Researcher: Which surface of the target does this binder cover?

Modeller: It covers an exposed strand of the C-deglycosylation enzyme beta subunit from Burkholderiaceae, along with neighboring loops rich in aromatic residues. The binder, a 64-residue minibinder, meets them with a short strand and two helices. All the structures are modelled, and every effect on binding is predicted from them rather than measured.

Researcher: The target sequence is: MFDKYIICENSLRQHVENGETRRYSVGVRLPYYRALGLSMVEQIALTIDGEPVAREHMTLTVADGRFPVAELGSALDARWGFGEIARLEVDGTLPQTGGAHDVQIEQHLRISYLPFTLVGKDRKQLAVV

The starting binder is: QHIPTFDLQDQSPEALREAARLLRERLRRQPSAELRDFVRRDAKYIAEKGGMSEEKFLDLVFNQ

Co-folded model of the target and the binder:
């Protein structure tokens, strides 16, 4: 499976609003070989520099739209394509600047025809671009 | 009710045998082209992580 290619290299960004950093984002891929409906993405868990990110602070943007991660289960008409890089945005600031940040992700895919939940994990060190 | 998980990164031979059993039972009860394609197309990747040959995994799913 595509577990080591979930987090995109060179994709960690900070976003400045009113002179302050209020958000950051990272590019992520679906760890599956076909497009899936977003409602099949049961869980996205992100950990930055050892600190878990609250689910309600994350928003996922795919070609079909922008969706709070906590509300993916209701995104019945949106899909995440094979190889498509989604943007996972976080409300909050990155810890101290300088050097790379430890970015860890875990995705749980509940695919209707499978008798189990697929779990994909990735971990990378990323500098802000 | 608990649904089992299948970790794409870290699978023991025991976990692979259990996954094969679950796939076999699902194929028996609710066959579908999607499920067959998953087993036949992804068996290489599934088995490789746990040290089981693709042939052995397919045998566990289809011939048990």
């Amino acid at each position: 499976m595509f577990d080591k290619y979930i987090i995109c290299e060179n994709s960690l960004r900070q976003h400045v609003e009113n002179g302050e950093t209020r958000r950051y984002s990272v590019g992520v891929r679906l760890p599956y070989y076909r497009a899936l409906g977003l409602s099949m993405v049961e869980q996205i868990a992100l950990t930055i520099d050892g600190e878990p990110v609250a689910r309600e602070h994350m928003t996922l943007t795919v070609a079909d739209g922008r969706f709070p991660v906590a509300e993916l289960g209701s995104a019945l008409d949106a899909r995440w394509g094979f190889g498509e890089i989604a943007r996972l945005e976080v409300d909050g600031t990155l810890p101290q600047t300088g050097g790379a940040h430890d970015v860890q992700i875990e995705q749980h895919l509940r695919i209707s025809y499978l008798p189990f939940t697929l779990v994909g994990k990735d971990r990378k060190q990323l500098a802000v671009v | 009710q608990h649904i089992p998980t299948f970790d794409l990164q870290d699978q023991s031979p025991e976990a692979l045998r259990e996954a094969a059993r679950l796939l076999r039972e699902r194929l028996r009860r609710q066959p579908s082209a999607e499920l067959r394609d998953f087993v036949r197309r992804d068996a290489k990747y599934i088995a490789e992580k746990g040290g089981m040959s693709e042939e052995k995994f397919l045998d566990l799913v289809f011939n048990q």

Each design builds on the best so far, the template. What happens with binder replacements Gln9 to Met and Asp42 to Leu?

Modeller: Gln9, in the loop after the strand, touches target Asp3 and Lys121 and hydrogen-bonds to the latter's backbone. Asp42, in helix 2, rests against target Tyr33. The pair ranks far worse. The binder sits differently, with Met9 on target Tyr33 and Leu42 on target Phe2. Losing the glutamine's hydrogen bond may matter, but the two effects cannot be separated.

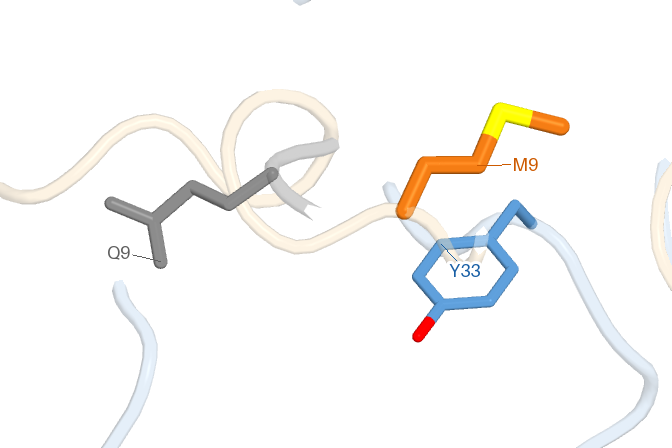
Gln9 to Met near target Tyr33, with the old binder overlaid on the new pose, the old side chain gray, the new orange and target residues blue. In every panel, a dashed line is a polar contact in that particular model; the text follows the consensus of the predictions, so the two can differ.

Researcher: What about Leu23 to Met, in helix 1?

Modeller: Leu23 lies against target Pro115 and Phe116. The replacement is computed to be favorable, so it enters the template. Met23 keeps both partners, and its flexible chain may fit them better, though contacts also shift elsewhere.

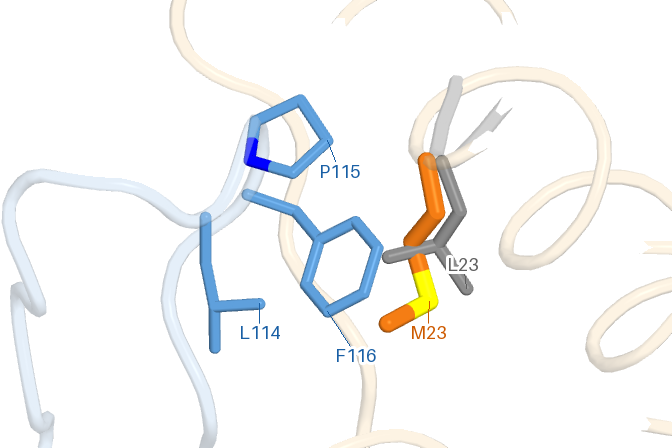
Leu23 to Met beside target Leu114, Pro115 and Phe116.

Researcher: And Leu35 to Tyr with Arg41 to Thr, both in helix 2?

Modeller: Leu35 touches target Tyr113, and Arg41 target Tyr33. This design scores far below the template. Both new residues keep those partners, while binder Gln9 and Lys49 lose target Asp3. The local contacts do not explain so large a drop.

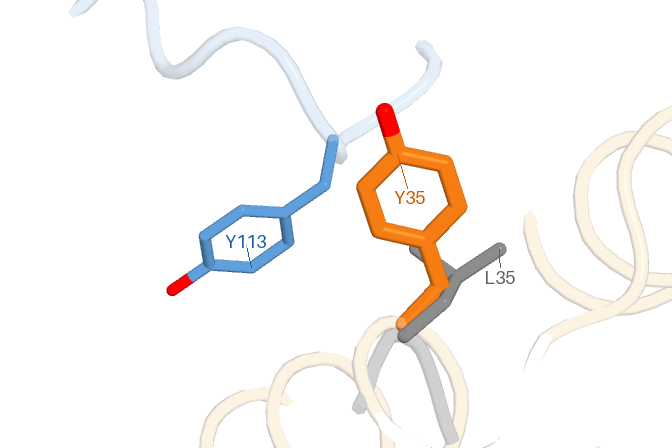
Leu35 to Tyr beside target Tyr113.

Researcher: How does Thr5 to Tyr fare?

Modeller: Thr5 sits in the binder's strand, against target Val119. Tyrosine is predicted to weaken binding greatly. No reliable bound arrangement emerges, so I can only suggest that the paired strands prefer a small polar side chain here.

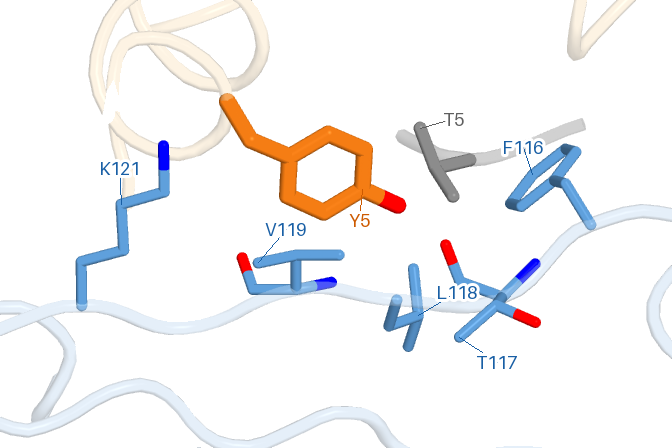
Thr5 to Tyr, overlaid on the template's pose near target Thr117 and Val119.

Researcher: What does Gln9 to Asp do?

Modeller: In this template, Gln9 hydrogen-bonds to the backbones of target Asp3 and Lys121. The design ranks much worse. Asp9 finds no lasting contact, plausibly because it is shorter and lacks glutamine's hydrogen-bond donor.

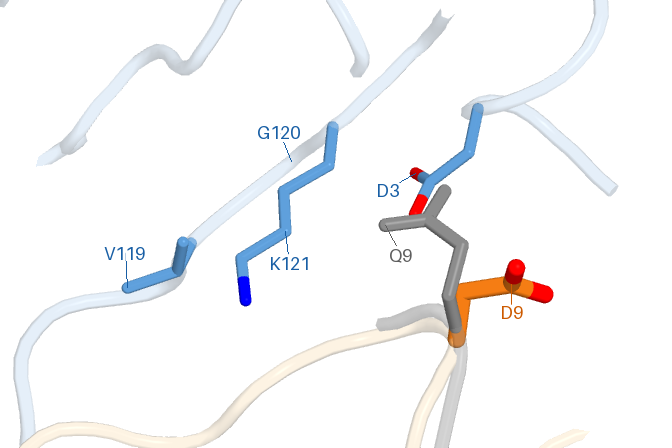
Gln9 to Asp near target Asp3 and Lys121.

Researcher: And Met23 to His?

Modeller: Met23 covers target Pro115 and Phe116. Histidine is computed to be strongly unfavorable, and the binder cannot be placed with confidence. A rigid polar ring probably suits this nonpolar patch less than leucine or methionine does.

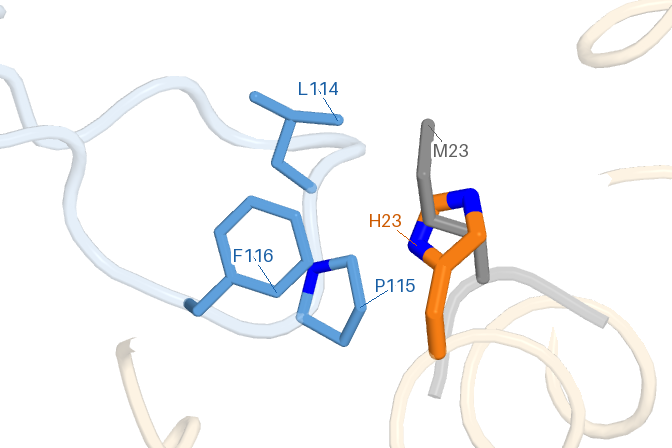
Met23 to His, overlaid on the template's pose near target Pro115 and Phe116.

Researcher: What about Asp7 to Glu, in the strand?

Modeller: Asp7 forms a salt bridge with target Lys121. Glutamate scores far below it. Glu7 touches target Val119 instead, and backbone hydrogen bonds from binder Pro4 and Phe6 to the target strand are lost. The charge is unchanged, so the extra length may be what disturbs the pairing.

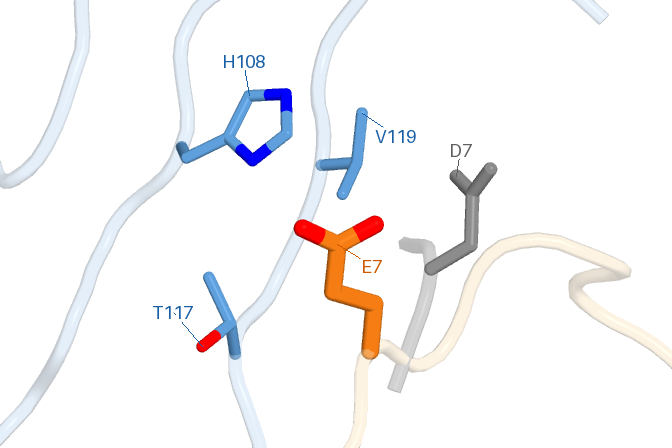
Asp7 to Glu near target Thr117 and Val119, with the old binder overlaid on the new pose.

Researcher: Suppose Asp7 to Glu comes with Gln9 to Leu?

Modeller: Both original residues engage target Lys121, and Gln9 also bonds to target Asp3. The combination is predicted to weaken binding sharply. Glu7 keeps the salt bridge here, but the binder shifts, with Leu9 against target Asp3, Val119 and Gly120. Preserving the charge pair is apparently not enough.

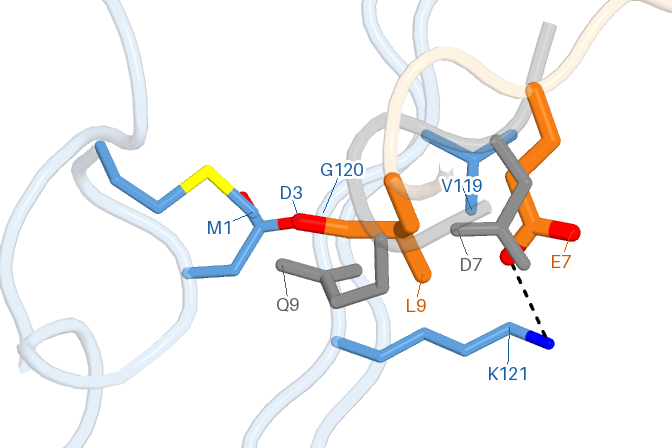
Asp7 to Glu and Gln9 to Leu near target Asp3, Val119, Gly120 and Lys121.

Researcher: How about Leu22 to Phe with Phe38 to Leu?

Modeller: Leu22, in helix 1, contacts target Pro115 and Phe116, while Phe38, in helix 2, meets target Tyr113. The design ranks far worse. Phe22 retains only Pro115, Leu38 touches target Arg34 and Tyr113, and binder Leu8 loses its backbone bond to target Val119. Redistributing bulk between the helices may unsettle the strand.

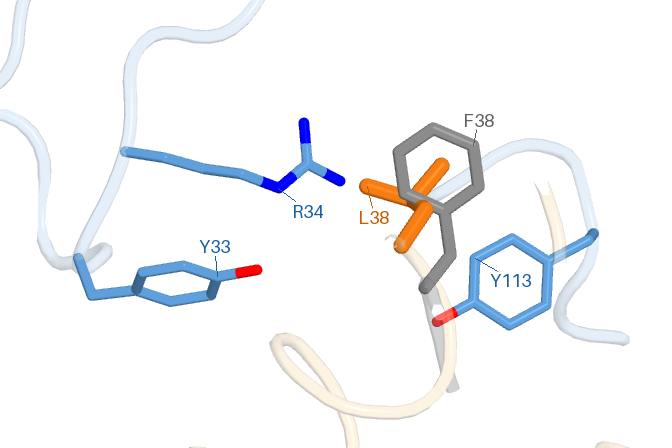
Phe38 to Leu near target Tyr33, Arg34 and Tyr113.

Researcher: What follows from Arg41 to His?

Modeller: Arg41 leans on target Tyr33. Histidine scores above it and joins Met23 in the template. His41 touches the same tyrosine, and a few contacts disappear elsewhere, so the reason is unclear. Less positive charge near target Arg34 might help.

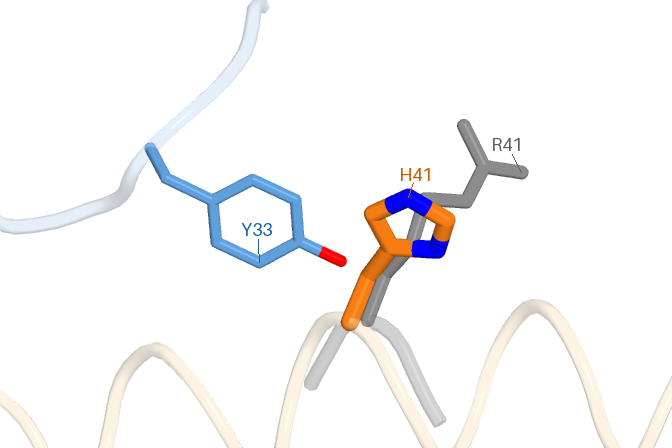
Arg41 to His beside target Tyr33.

Researcher: And Leu22 to Asn?

Modeller: Leu22 still sits on target Pro115 and Phe116. This replacement is computed to be highly unfavorable, and leaves the binder's position uncertain. A polar amide is probably a poor cover for those nonpolar rings.

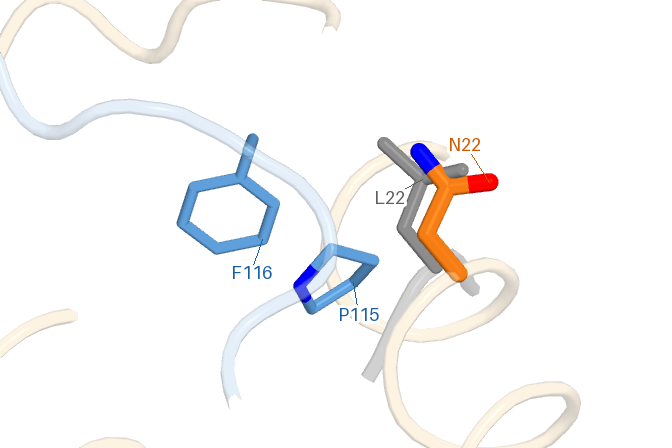
Leu22 to Asn near target Pro115 and Phe116.

Researcher: What about Thr5 to Ile?

Modeller: Thr5 contacts target Val119. Isoleucine ranks much worse, with no dependable model of the complex. It branches like threonine but is larger and has no hydroxyl, so, as with tyrosine, size or the loss of a well-placed polar group may be responsible.

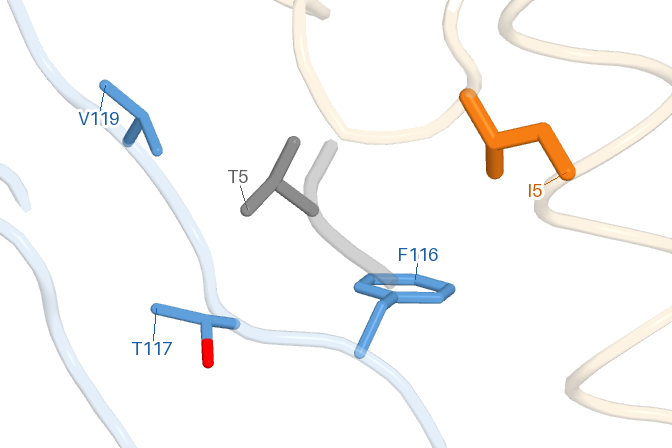
Thr5 to Ile, overlaid on the template's pose near target Thr117 and Val119.

Researcher: How do Ile3 to Arg and Asp42 to Leu do together?

Modeller: Ile3, in the opening loop, touches target Arg110 and Phe116. Asp42 now hydrogen-bonds to target Tyr32, Tyr33 and Tyr113. The pair is predicted to strengthen binding, and both enter the template. Arg3 keeps isoleucine's partners and adds hydrogen bonds to target Thr117 and the backbones of Leu114 and Phe116, which may outweigh repulsion from Arg110. Leu42 trades the tyrosine bonds for contact with target Phe2. Neither replacement appears alone, so neither can take the credit.

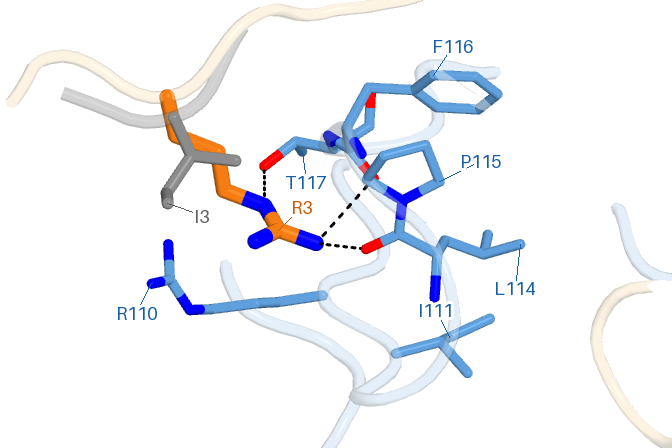
Ile3 to Arg among target Arg110, Leu114, Phe116 and Thr117.

Researcher: What does Leu8 to Gln do?

Modeller: Leu8, just past the strand, nestles against target Phe2 and Leu118, and its backbone bonds to target Val119. The design scores far below the template and has no trustworthy placement. Glutamine could make the same backbone bond, which points to lost hydrophobic contact.

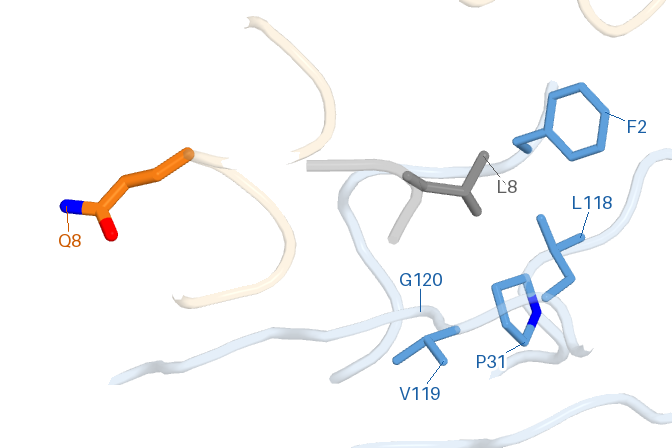
Leu8 to Gln, overlaid on the template's pose near target Phe2, Leu118 and Val119.

Researcher: And Phe38 to Arg with Leu42 to Phe?

Modeller: Phe38 is now surrounded by target Phe2, Tyr32, Tyr33, Leu114, Phe116 and Leu118, and Leu42 also touches Phe2. Together the replacements are computed to be very unfavorable. Arg38 lies against target Tyr113 and the like-charged Arg34, while Phe42 moves to target Phe116. Removing the ring from that hydrophobic cluster is a likely cost, though Phe42 may contribute.

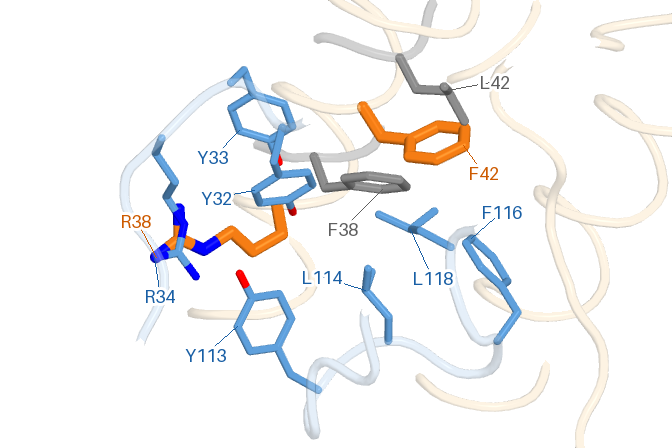
Phe38 to Arg and Leu42 to Phe near target Arg34, Tyr113 and Phe116.

Researcher: What about Leu8 to Lys?

Modeller: Leu8's side chain meets target Phe2 and Leu118, as before. Lysine is predicted to weaken binding greatly, and no clear binding mode emerges. As with glutamine, a polar tip seems ill suited to these oily neighbors.

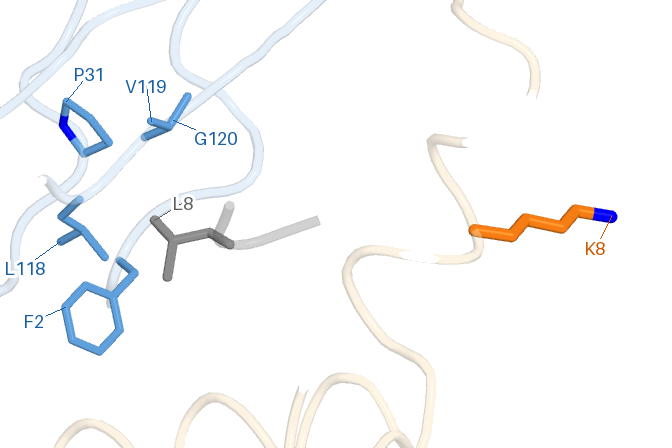
Leu8 to Lys, overlaid on the template's pose near target Phe2, Leu118 and Val119.

Researcher: Which design is best overall?

Modeller: The one carrying Ile3 to Arg, Leu23 to Met, Arg41 to His and Asp42 to Leu. It ranks far better than the start, and its interface is predicted with confidence.

Its sequence is: QHRPTFDLQDQSPEALREAARLMRERLRRQPSAELRDFVRHLAKYIAEKGGMSEEKFLDLVFNQ

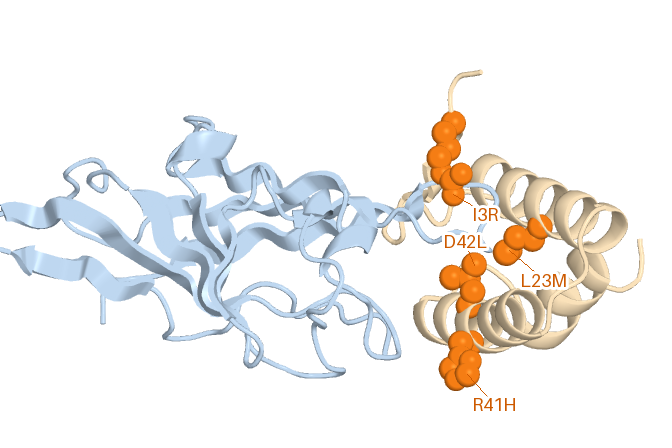
The final complex, with the target pale blue, the binder pale orange and side chains that differ from the start as orange spheres.

Researcher: So what does this target want from a binder?

Modeller: The predictions favor backbone pairing with target Thr117 and Val119, through binder Pro4, Phe6 and Leu8. Along that stretch they prefer small, polar Thr5, with short, acidic Asp7 and hydrogen-bonding Gln9 at target Lys121.

They also favor nonpolar cover: binder Leu8 on target Phe2 and Leu118, binder Leu22 and Met23 on target Pro115 and Phe116, and binder Phe38 in the aromatic cluster. Binder His41 is preferred beside target Tyr33, and hydrogen-bonding Arg3 and nonpolar Leu42 are favored as a pair.

They argue against polar or charged side chains at binder positions 8, 22 and 23, larger ones at 5, and a longer acid at 7. Every design replacing Gln9 or Phe38 also ranks far worse, although Phe38 changes only alongside another residue.